Designing a minibinder against an IrrE N-terminal-like domain-containing protein

Target sequence: MDEVIDWLLAYCKRHGIIVLTRAEWPSSYVSTALPDQRLILYNPNWQPSSERPFILAHEIGHIIDQDPPAYPCEYISVGEKYESTGNRTGIQLLLQYSQTQDWHFKTPENLMQTFGIPQTFRADAEWAFRHQLQLMK

Starting binder sequence: SLSFEEKWERHKEIVREALRKGLSKDEAFAKVEALGPDEDEAIEFVFRAKALPPAERSLVNYLGGRAARLAYLERVRRGQ

Computed backbone of the complex, before any changes:
Amino acid sequence: MDEVIDWLLAYCKRHGIIVLTRAEWPSSYVSTALPDQRLILYNPNWQPSSERPFILAHEIGHIIDQDPPAYPCEYISVGEKYESTGNRTGIQLLLQYSQTQDWHFKTPENLMQTFGIPQTFRADAEWAFRHQLQLMK
Amino acid sequence: SLSFEEKWERHKEIVREALRKGLSKDEAFAKVEALGPDEDEAIEFVFRAKALPPAERSLVNYLGGRAARLAYLERVRRGQ
């Protein structure tokens, strides 16, 4: 888990995203993305710790979703940003990390368990899993 | 100097005035900057905003985030 967090933080550094890690925050404080400032307030004490990779990737996803899209906007309405869009982008980022490790998930459940993706976001994980097979090439 | 709680109350007043009068984000930020929040205070404004109505929350997030970003960049410039 720490290795994926380090990779995500390095991703942020490479892409001009400022991450302010709030090591003094209690476990109840929720991490926040501020896309118009390309800024993340990250709580490293969030519990359960197994969810931290997804939490950070989700916040990064909100920043990425504010960038001009790399593909046509038929999937995201112009001027609308929702939590669900940040989820898919965040999971795709975690799949990029998995490629650096030569990991190949067999099921969406394995992907979710590896990165701490809650069941409430299963549809986003299944979507990303299908696109993982396409990105393997 | 003002305490954090005094700065927070004034910050909320600035946000409410800006929404009511249609102040630009730069005009509103100049008023927040005059309160002199440090990096930790600006971050706490953002956390406190979660309890506010959506329009106020959005503007506090922008202003507090902007203040926190500038404080961070100044700290980096100094080599801290």

None of these binders was made or tested; their structures and binding effects are all computed predictions.

1. Is binding better with phenylalanine in place of the binder's Glu44 and serine in place of its Tyr72, or not? No, it is predicted to be far worse. In the starting design, Tyr72 on helix 4 rests against target Ile18 and Leu20, while Glu44 on helix 3 only grazes target Tyr29. The variant cannot be placed reliably on the target. Serine may leave the two hydrophobic side chains uncovered, though either mutation could be responsible.

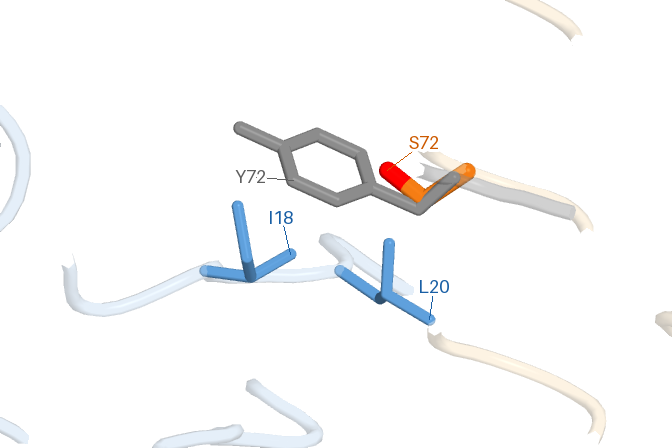
Serine (orange) in place of binder Tyr72 (gray), with target Ile18 and Leu20 (blue). Here and below, any dashes link polar atoms that lie close in one sampled model; some don't hold up in repeat predictions, and the text doesn't count them.

2. Is binding lost with leucine in place of Ile43 and phenylalanine in place of Glu44? Yes, predicted binding declines steeply. Ile43, on helix 3, nestles among target Leu20, Arg22, Trp25 and Leu41, and the variant has no dependable bound structure. Leucine is just as hydrophobic but branches differently, so shape may matter here. Phe44, present in both variants so far, is also a suspect.

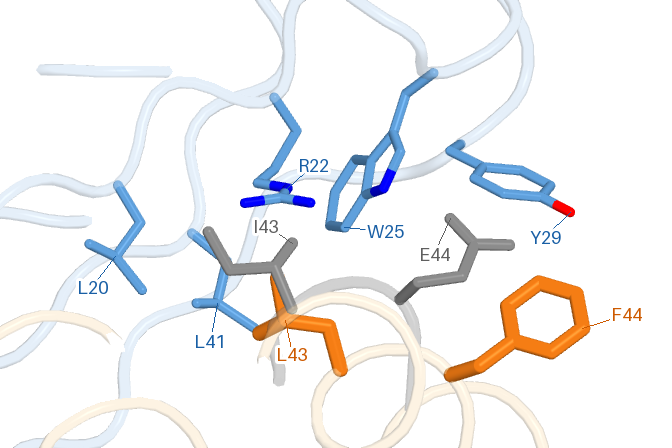
Leucine in place of Ile43 and phenylalanine in place of Glu44, with target Leu20, Arg22, Trp25, Tyr29 and Leu41.

3. Does lysine in place of Glu39, with asparagine in place of Tyr72, do anything to binding at all? Yes, it greatly weakens predicted binding. Glu39 on helix 3 lightly touches target Leu20, and the new contacts are uncertain. Lysine could be repelled by nearby target Arg22, while small, polar asparagine probably cannot cover target Ile18 and Leu20 as a ring does.

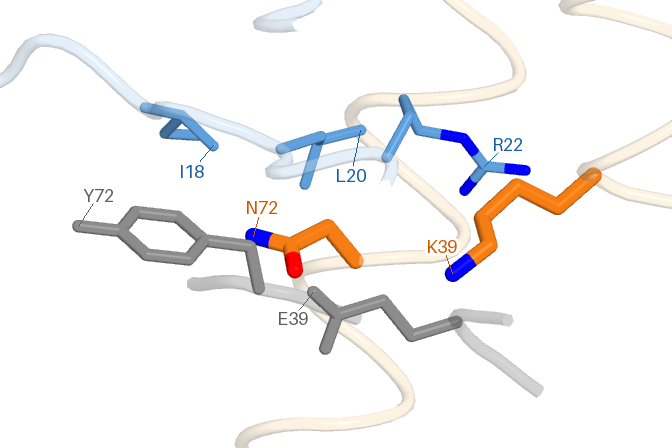
Asparagine in place of Tyr72 and lysine in place of Glu39, with target Ile18, Leu20 and Arg22.

4. Would serine in place of Val46, with phenylalanine in place of Tyr72, be a gain or a loss for binding? A large predicted loss. Val46 on helix 3 sits against target Leu34 and Leu41, and no convincing complex emerges for the variant. A hydroxyl seems a poor match for two leucines. Phenylalanine keeps the ring at 72, but removing tyrosine's hydroxyl may carry its own cost.

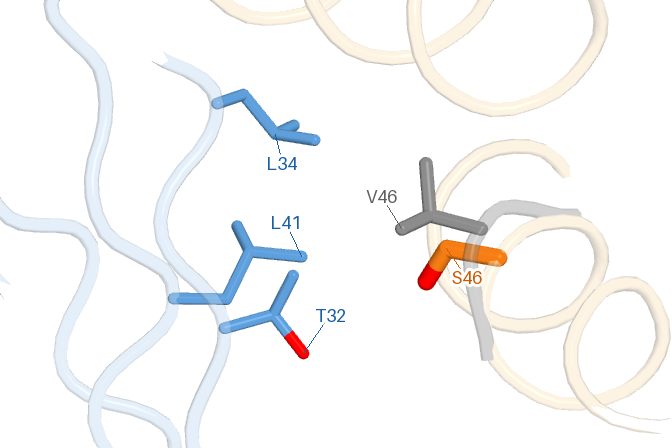
Serine in place of Val46, overlaid on the earlier pose, with target Thr32, Leu34 and Leu41.

5. If lysine were put in place of Arg10 and aspartate in place of Asn61, would binding suffer? No, it is predicted to hold steady. Position 10 on helix 1 has no lasting target contact with either side chain. On helix 4, aspartate leans on target Leu34 as asparagine does, plausibly because the two are similar in shape. The starting design remains the best design so far.

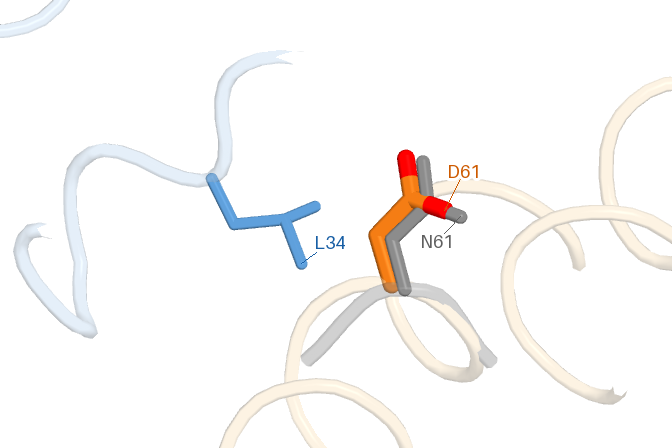
Aspartate in place of Asn61, with target Leu34.

6. Is binding impaired by leucine in place of Phe47 and phenylalanine in place of Gly65? Yes, predicted binding is severely impaired. Phe47 on helix 3 meets target Tyr29, and Gly65 on helix 4 skims target Leu34, Gln37 and Leu39. The variant's placement is unresolved. It gives up an aromatic partner for target Tyr29 and adds bulk where there may be room only for glycine.

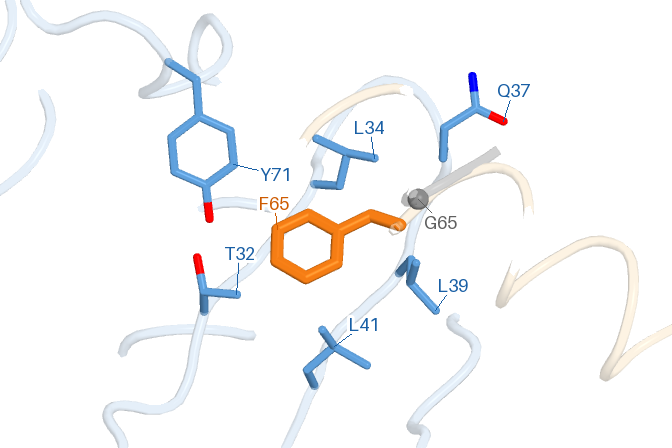
Phenylalanine in place of Gly65, with target Thr32, Leu34, Gln37, Leu39, Leu41 and Tyr71.

7. Is binding better with tyrosine in place of Phe47 and glutamine in place of Tyr72, or not? No, it is modelled as worse. Tyr47 still meets target Tyr29, but Gln72 keeps only target Ile18 and lets go of Leu20. Binder Ile43 also loses target Leu20, and binder Val46 loses target Leu34. This thinner hydrophobic contact seems to outweigh a new hydrogen bond from binder Glu44 to target Tyr29.

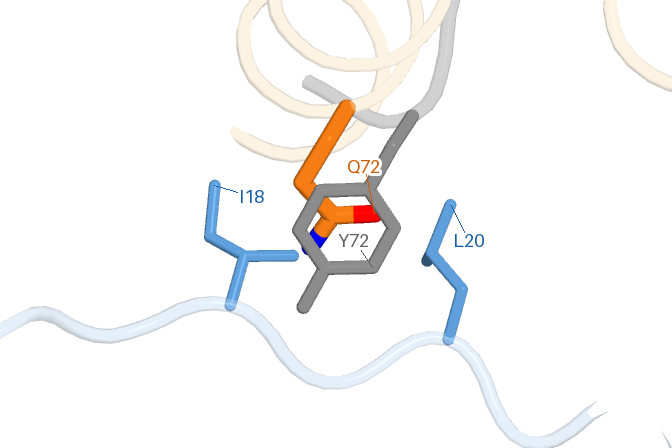
Glutamine in place of Tyr72, with target Ile18 and Leu20.

8. Is binding lost with proline in place of Asp40 and isoleucine in place of Leu73? Yes, computed binding falls sharply. Asp40 on helix 3 forms a salt bridge with target Arg22, and Leu73 on helix 4 touches target Ile18. The variant finds no clear position on the target. Proline removes the charge and restricts the backbone, which may explain the drop, although isoleucine could contribute.

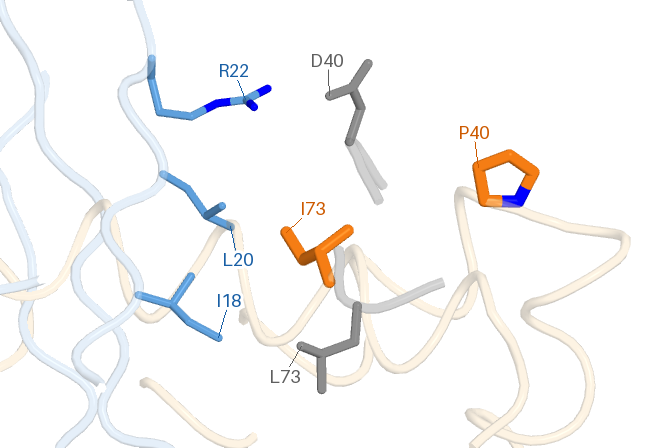
Proline in place of Asp40 and isoleucine in place of Leu73, overlaid on the earlier pose, with target Ile18, Leu20 and Arg22.

9. Does lysine in place of Ile43, with glutamate in place of Tyr72, do anything to binding at all? Yes, it is expected to weaken it greatly. Both original residues cover the target's hydrophobic surface around Leu20, and their replacements have no trustworthy contacts. Burying charges there would mean stripping away their water, probably with little compensation.

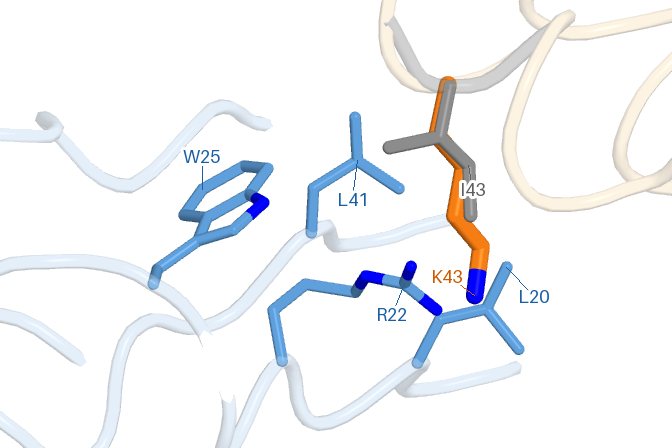
Lysine in place of Ile43, overlaid on the earlier pose, with target Leu20, Arg22, Trp25 and Leu41.

10. Would glutamine in place of Asp40, with aspartate in place of Phe47, be a gain or a loss for binding? A predicted loss. Glutamine lacks the charge that pairs with target Arg22, and aspartate has no ring to lay against target Tyr29. Either could matter, and the bound arrangement is too uncertain to say more.

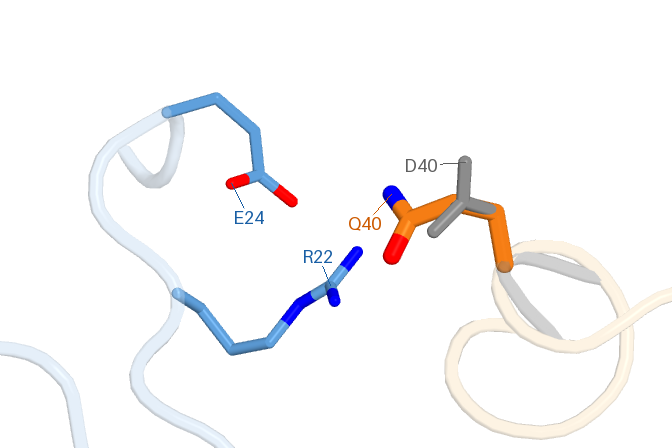
Glutamine in place of Asp40, overlaid on the earlier pose, with target Arg22 and Glu24.

11. If valine were put in place of Ile43 and lysine in place of Leu73, would binding suffer? No, modelled binding stays about level. Val43 loses target Leu20 but keeps Arg22, Trp25 and Leu41, perhaps because it branches next to the backbone as isoleucine does. Lys73 only brushes target Ile18, suggesting that leucine's closer contact is dispensable. Neither mutation is kept.

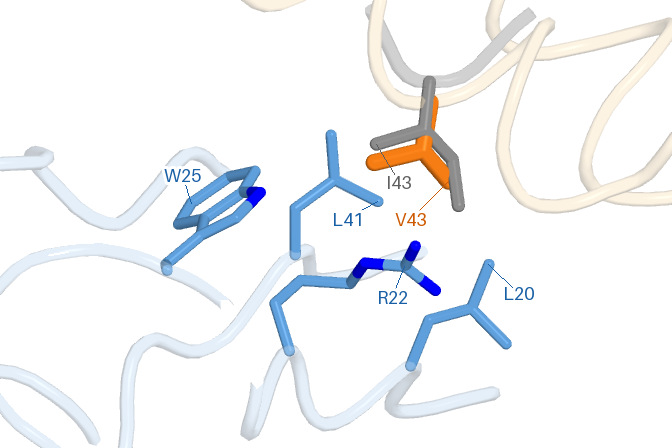
Valine in place of Ile43, with target Leu20, Arg22, Trp25 and Leu41.

12. Is binding impaired by tryptophan in place of Ile43 and valine in place of Gly65? Yes, heavily so in the prediction. Ile43 already fits among target Leu20, Arg22, Trp25 and Leu41, and Gly65 lies close to the target's surface. No credible complex results. Both mutations add bulk, which may hold helices 3 and 4 away from the target.

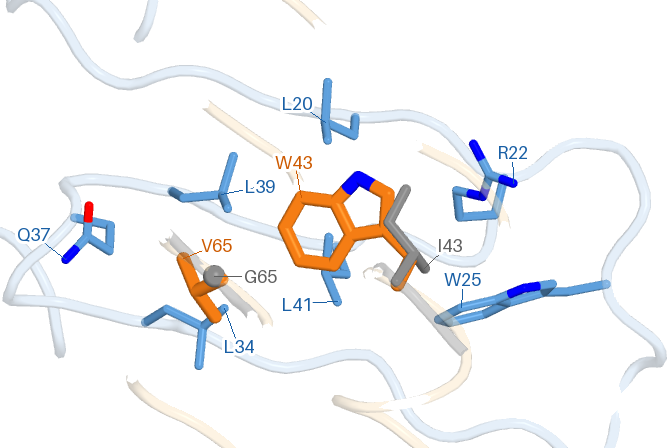
Tryptophan in place of Ile43 and valine in place of Gly65, overlaid on the earlier pose, with target Leu20, Arg22, Trp25, Leu34, Gln37, Leu39 and Leu41.

13. Is binding better with phenylalanine in place of Asn61 and glutamate in place of Leu70, or not? Better, yes, according to the prediction. Phe61 lies against target Leu34 as asparagine does, while position 70, also on helix 4, has no steady target contact before or after. A ring is a reasonable neighbor for leucine, but these contacts do not establish which mutation helps. Both are carried forward in the new best design so far.

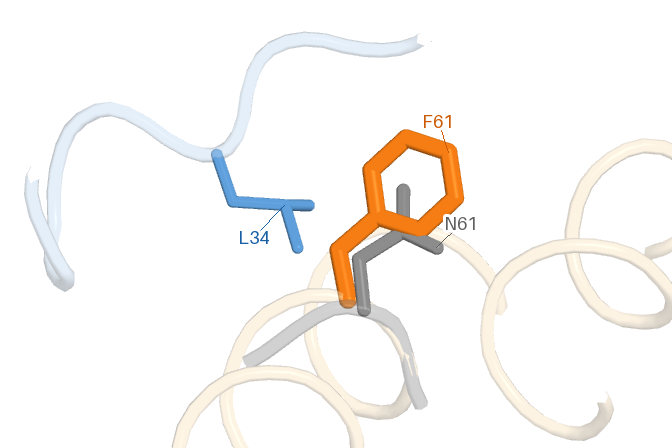
Phenylalanine in place of Asn61, with target Leu34.

14. Is binding lost with glutamine in place of Glu39 and lysine in place of Ala68? Yes, predicted binding declines a great deal. Glu39 just reaches target Leu20, and Ala68 on helix 4 just reaches target Leu39. Where the variant sits is unclear. Lysine may be too long and too charged for alanine's spot, and removing an acid near target Arg22 could add to the cost.

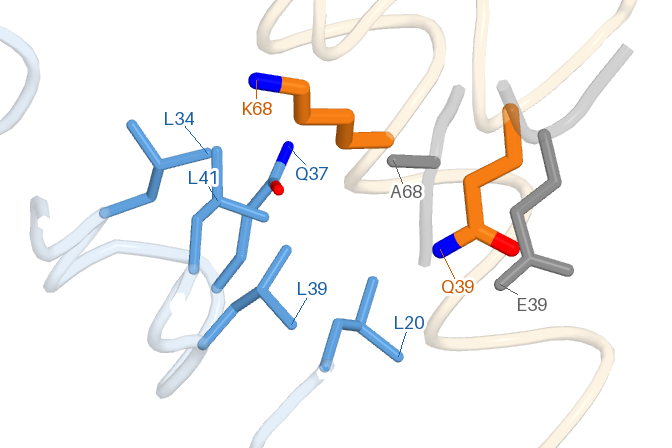
Lysine in place of Ala68 and glutamine in place of Glu39, with target Leu20, Leu34, Gln37, Leu39 and Leu41.

15. Does aspartate in place of Phe61, with glutamate in place of Leu73, do anything to binding at all? Not really, the pair is predicted to be neutral. Asp61 maintains the contact with target Leu34, and position 73 only grazes target Ile18 before and after. This cautions against crediting the ring at 61 for the earlier gain. The best design so far keeps Phe61 and Leu73.

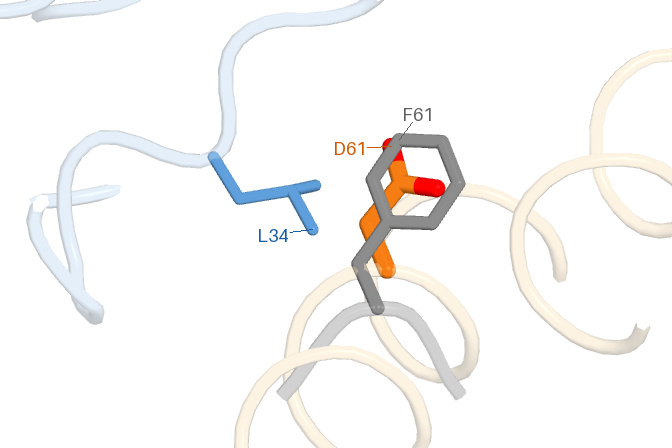
Aspartate in place of Phe61, with target Leu34.

16. Would leucine in place of Ile43, with asparagine in place of Tyr62, be a gain or a loss for binding? A large computed loss. In the best design so far, Ile43 contacts target Leu20, Arg22 and Leu41, and Tyr62 on helix 4 lies against target Asp36. The variant gives no reliable fit. A second setback involving Leu43 hints that branching matters, although the shorter Asn62 may also fall short of its partner.

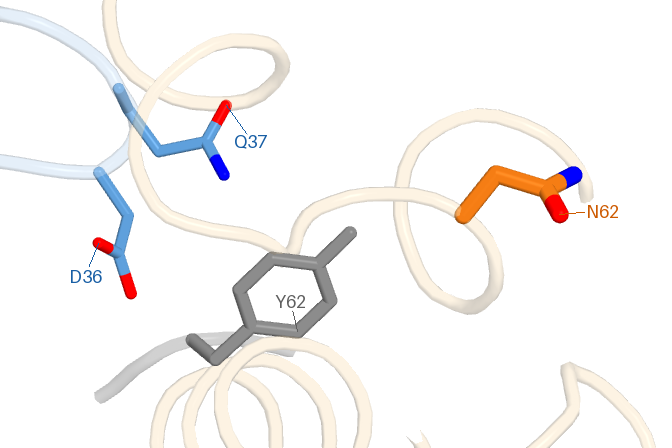
Asparagine in place of Tyr62, overlaid on the earlier pose, with target Asp36 and Gln37.

17. If arginine were put in place of Lys25 and alanine in place of Gly64, would binding suffer? No, it is actually predicted to improve greatly. Lys25 on helix 2 has no steady partner, whereas Arg25 forms a salt bridge with target Asp36, a pairing suited to arginine's broad charged tip. Position 64 makes no lasting target contact either way, but alanine may stabilize helix 4. Elsewhere, binder Glu39 gains a salt bridge with target Arg22, and binder Glu44 a hydrogen bond to target Tyr29. Binder Ile43 trades target Arg22 for Trp25, and binder Asp40 no longer sits close to the like charge of target Glu24. The two mutations' effects cannot be separated, and both join the best design so far.

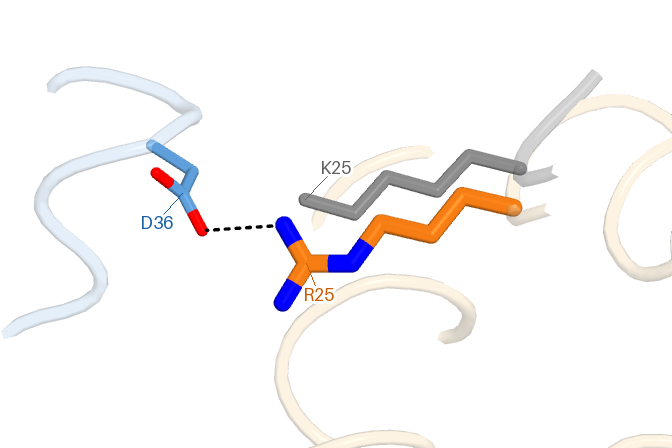
Arginine in place of Lys25, with target Asp36.

18. Is binding impaired by glutamine in place of Asp40 and histidine in place of Arg66? Yes, modelled binding is badly impaired. Gln40 loses the salt bridge and only skims target Arg22 and Glu24. On helix 4, His66 hardly reaches target Gln37, where arginine rests. Binder Glu39 also loses its bridge to target Arg22, which binder Ile43 now contacts again, and binder Glu44 and Phe47 lose their packing against target Tyr29 and Trp25, respectively. The loss of both salt bridges probably contributes.

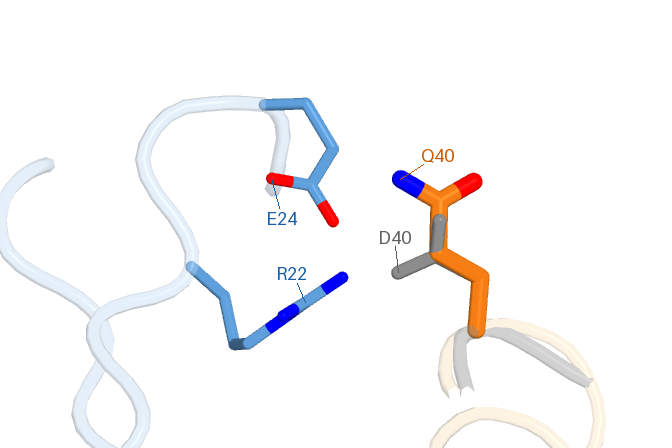
Glutamine in place of Asp40, with the earlier binder overlaid on the new pose beside target Arg22 and Glu24.

19. Is binding better with isoleucine in place of Glu39 and aspartate in place of Arg69, or not? No, it is predicted to be far worse. Glu39 pairs with target Arg22, while Arg69 on helix 4 lies along target Ile18 and Gln37 and hydrogen bonds to the latter's backbone. The new contacts cannot be assigned with confidence. Isoleucine cannot form a salt bridge, and aspartate lacks arginine's reach and hydrogen bond donors, so either may be to blame.

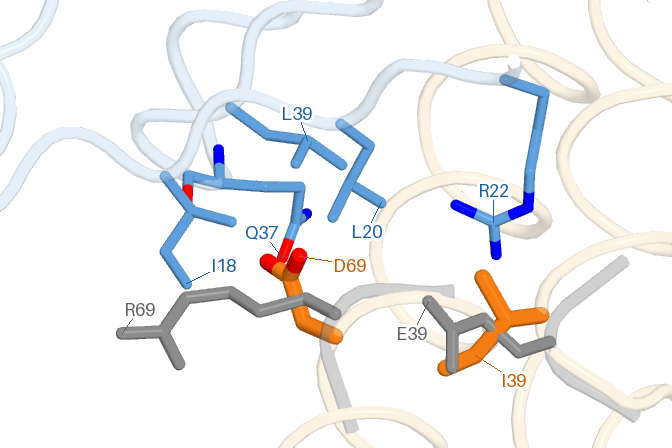
Aspartate in place of Arg69 and isoleucine in place of Glu39, overlaid on the earlier pose, with target Ile18, Leu20, Arg22, Gln37 and Leu39.

The best design overall is variant 17: SLSFEEKWERHKEIVREALRKGLSRDEAFAKVEALGPDEDEAIEFVFRAKALPPAERSLVFYLAGRAAREAYLERVRRGQ

It carries arginine in place of Lys25, phenylalanine in place of Asn61, alanine in place of Gly64 and glutamate in place of Leu70. Its interface is modelled with confidence, and its predicted binding is far better than the starting design's.

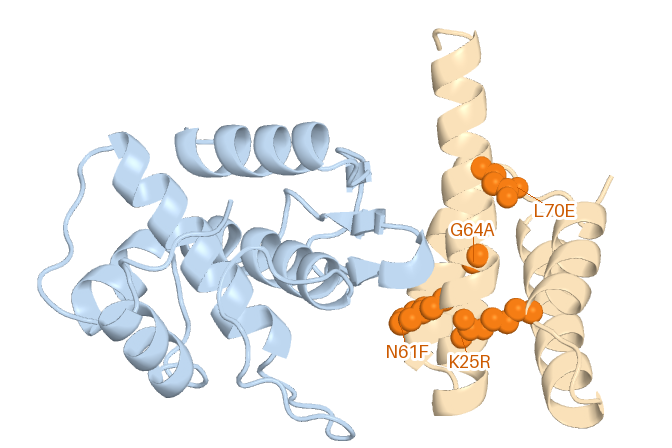
The final complex, with the target pale blue, the binder pale orange and the side chains that differ from the start as orange spheres.

What does this target want from a binder? The predictions favor hydrophobic cover for its strand residues Ile18, Leu20, Leu34 and Leu41, supplied by binder helices 3 and 4. That means isoleucine at binder position 43 (valine is tolerated), valine at 46 and tyrosine at 72, with binder Phe47 meeting the target's loop residues Trp25 and Tyr29.

Around this core, they favor acids at binder positions 39 and 40 for target Arg22, binder Arg25 and Tyr62 for target Asp36, and binder Arg66 and Arg69 for target Gln37. Binder Glu44 hydrogen bonds to target Tyr29, and binder Lys50 to target Thr32 and the backbone of Val30. Binder positions 10, 61 and 73 appear more forgiving.

The predictions argue against bulk at binder positions 65 and 68, small polar or charged side chains in the core, leucine or tryptophan at 43, and removal of the acids facing target Arg22. Because every variant pairs two mutations, each of these single-position preferences remains an inference.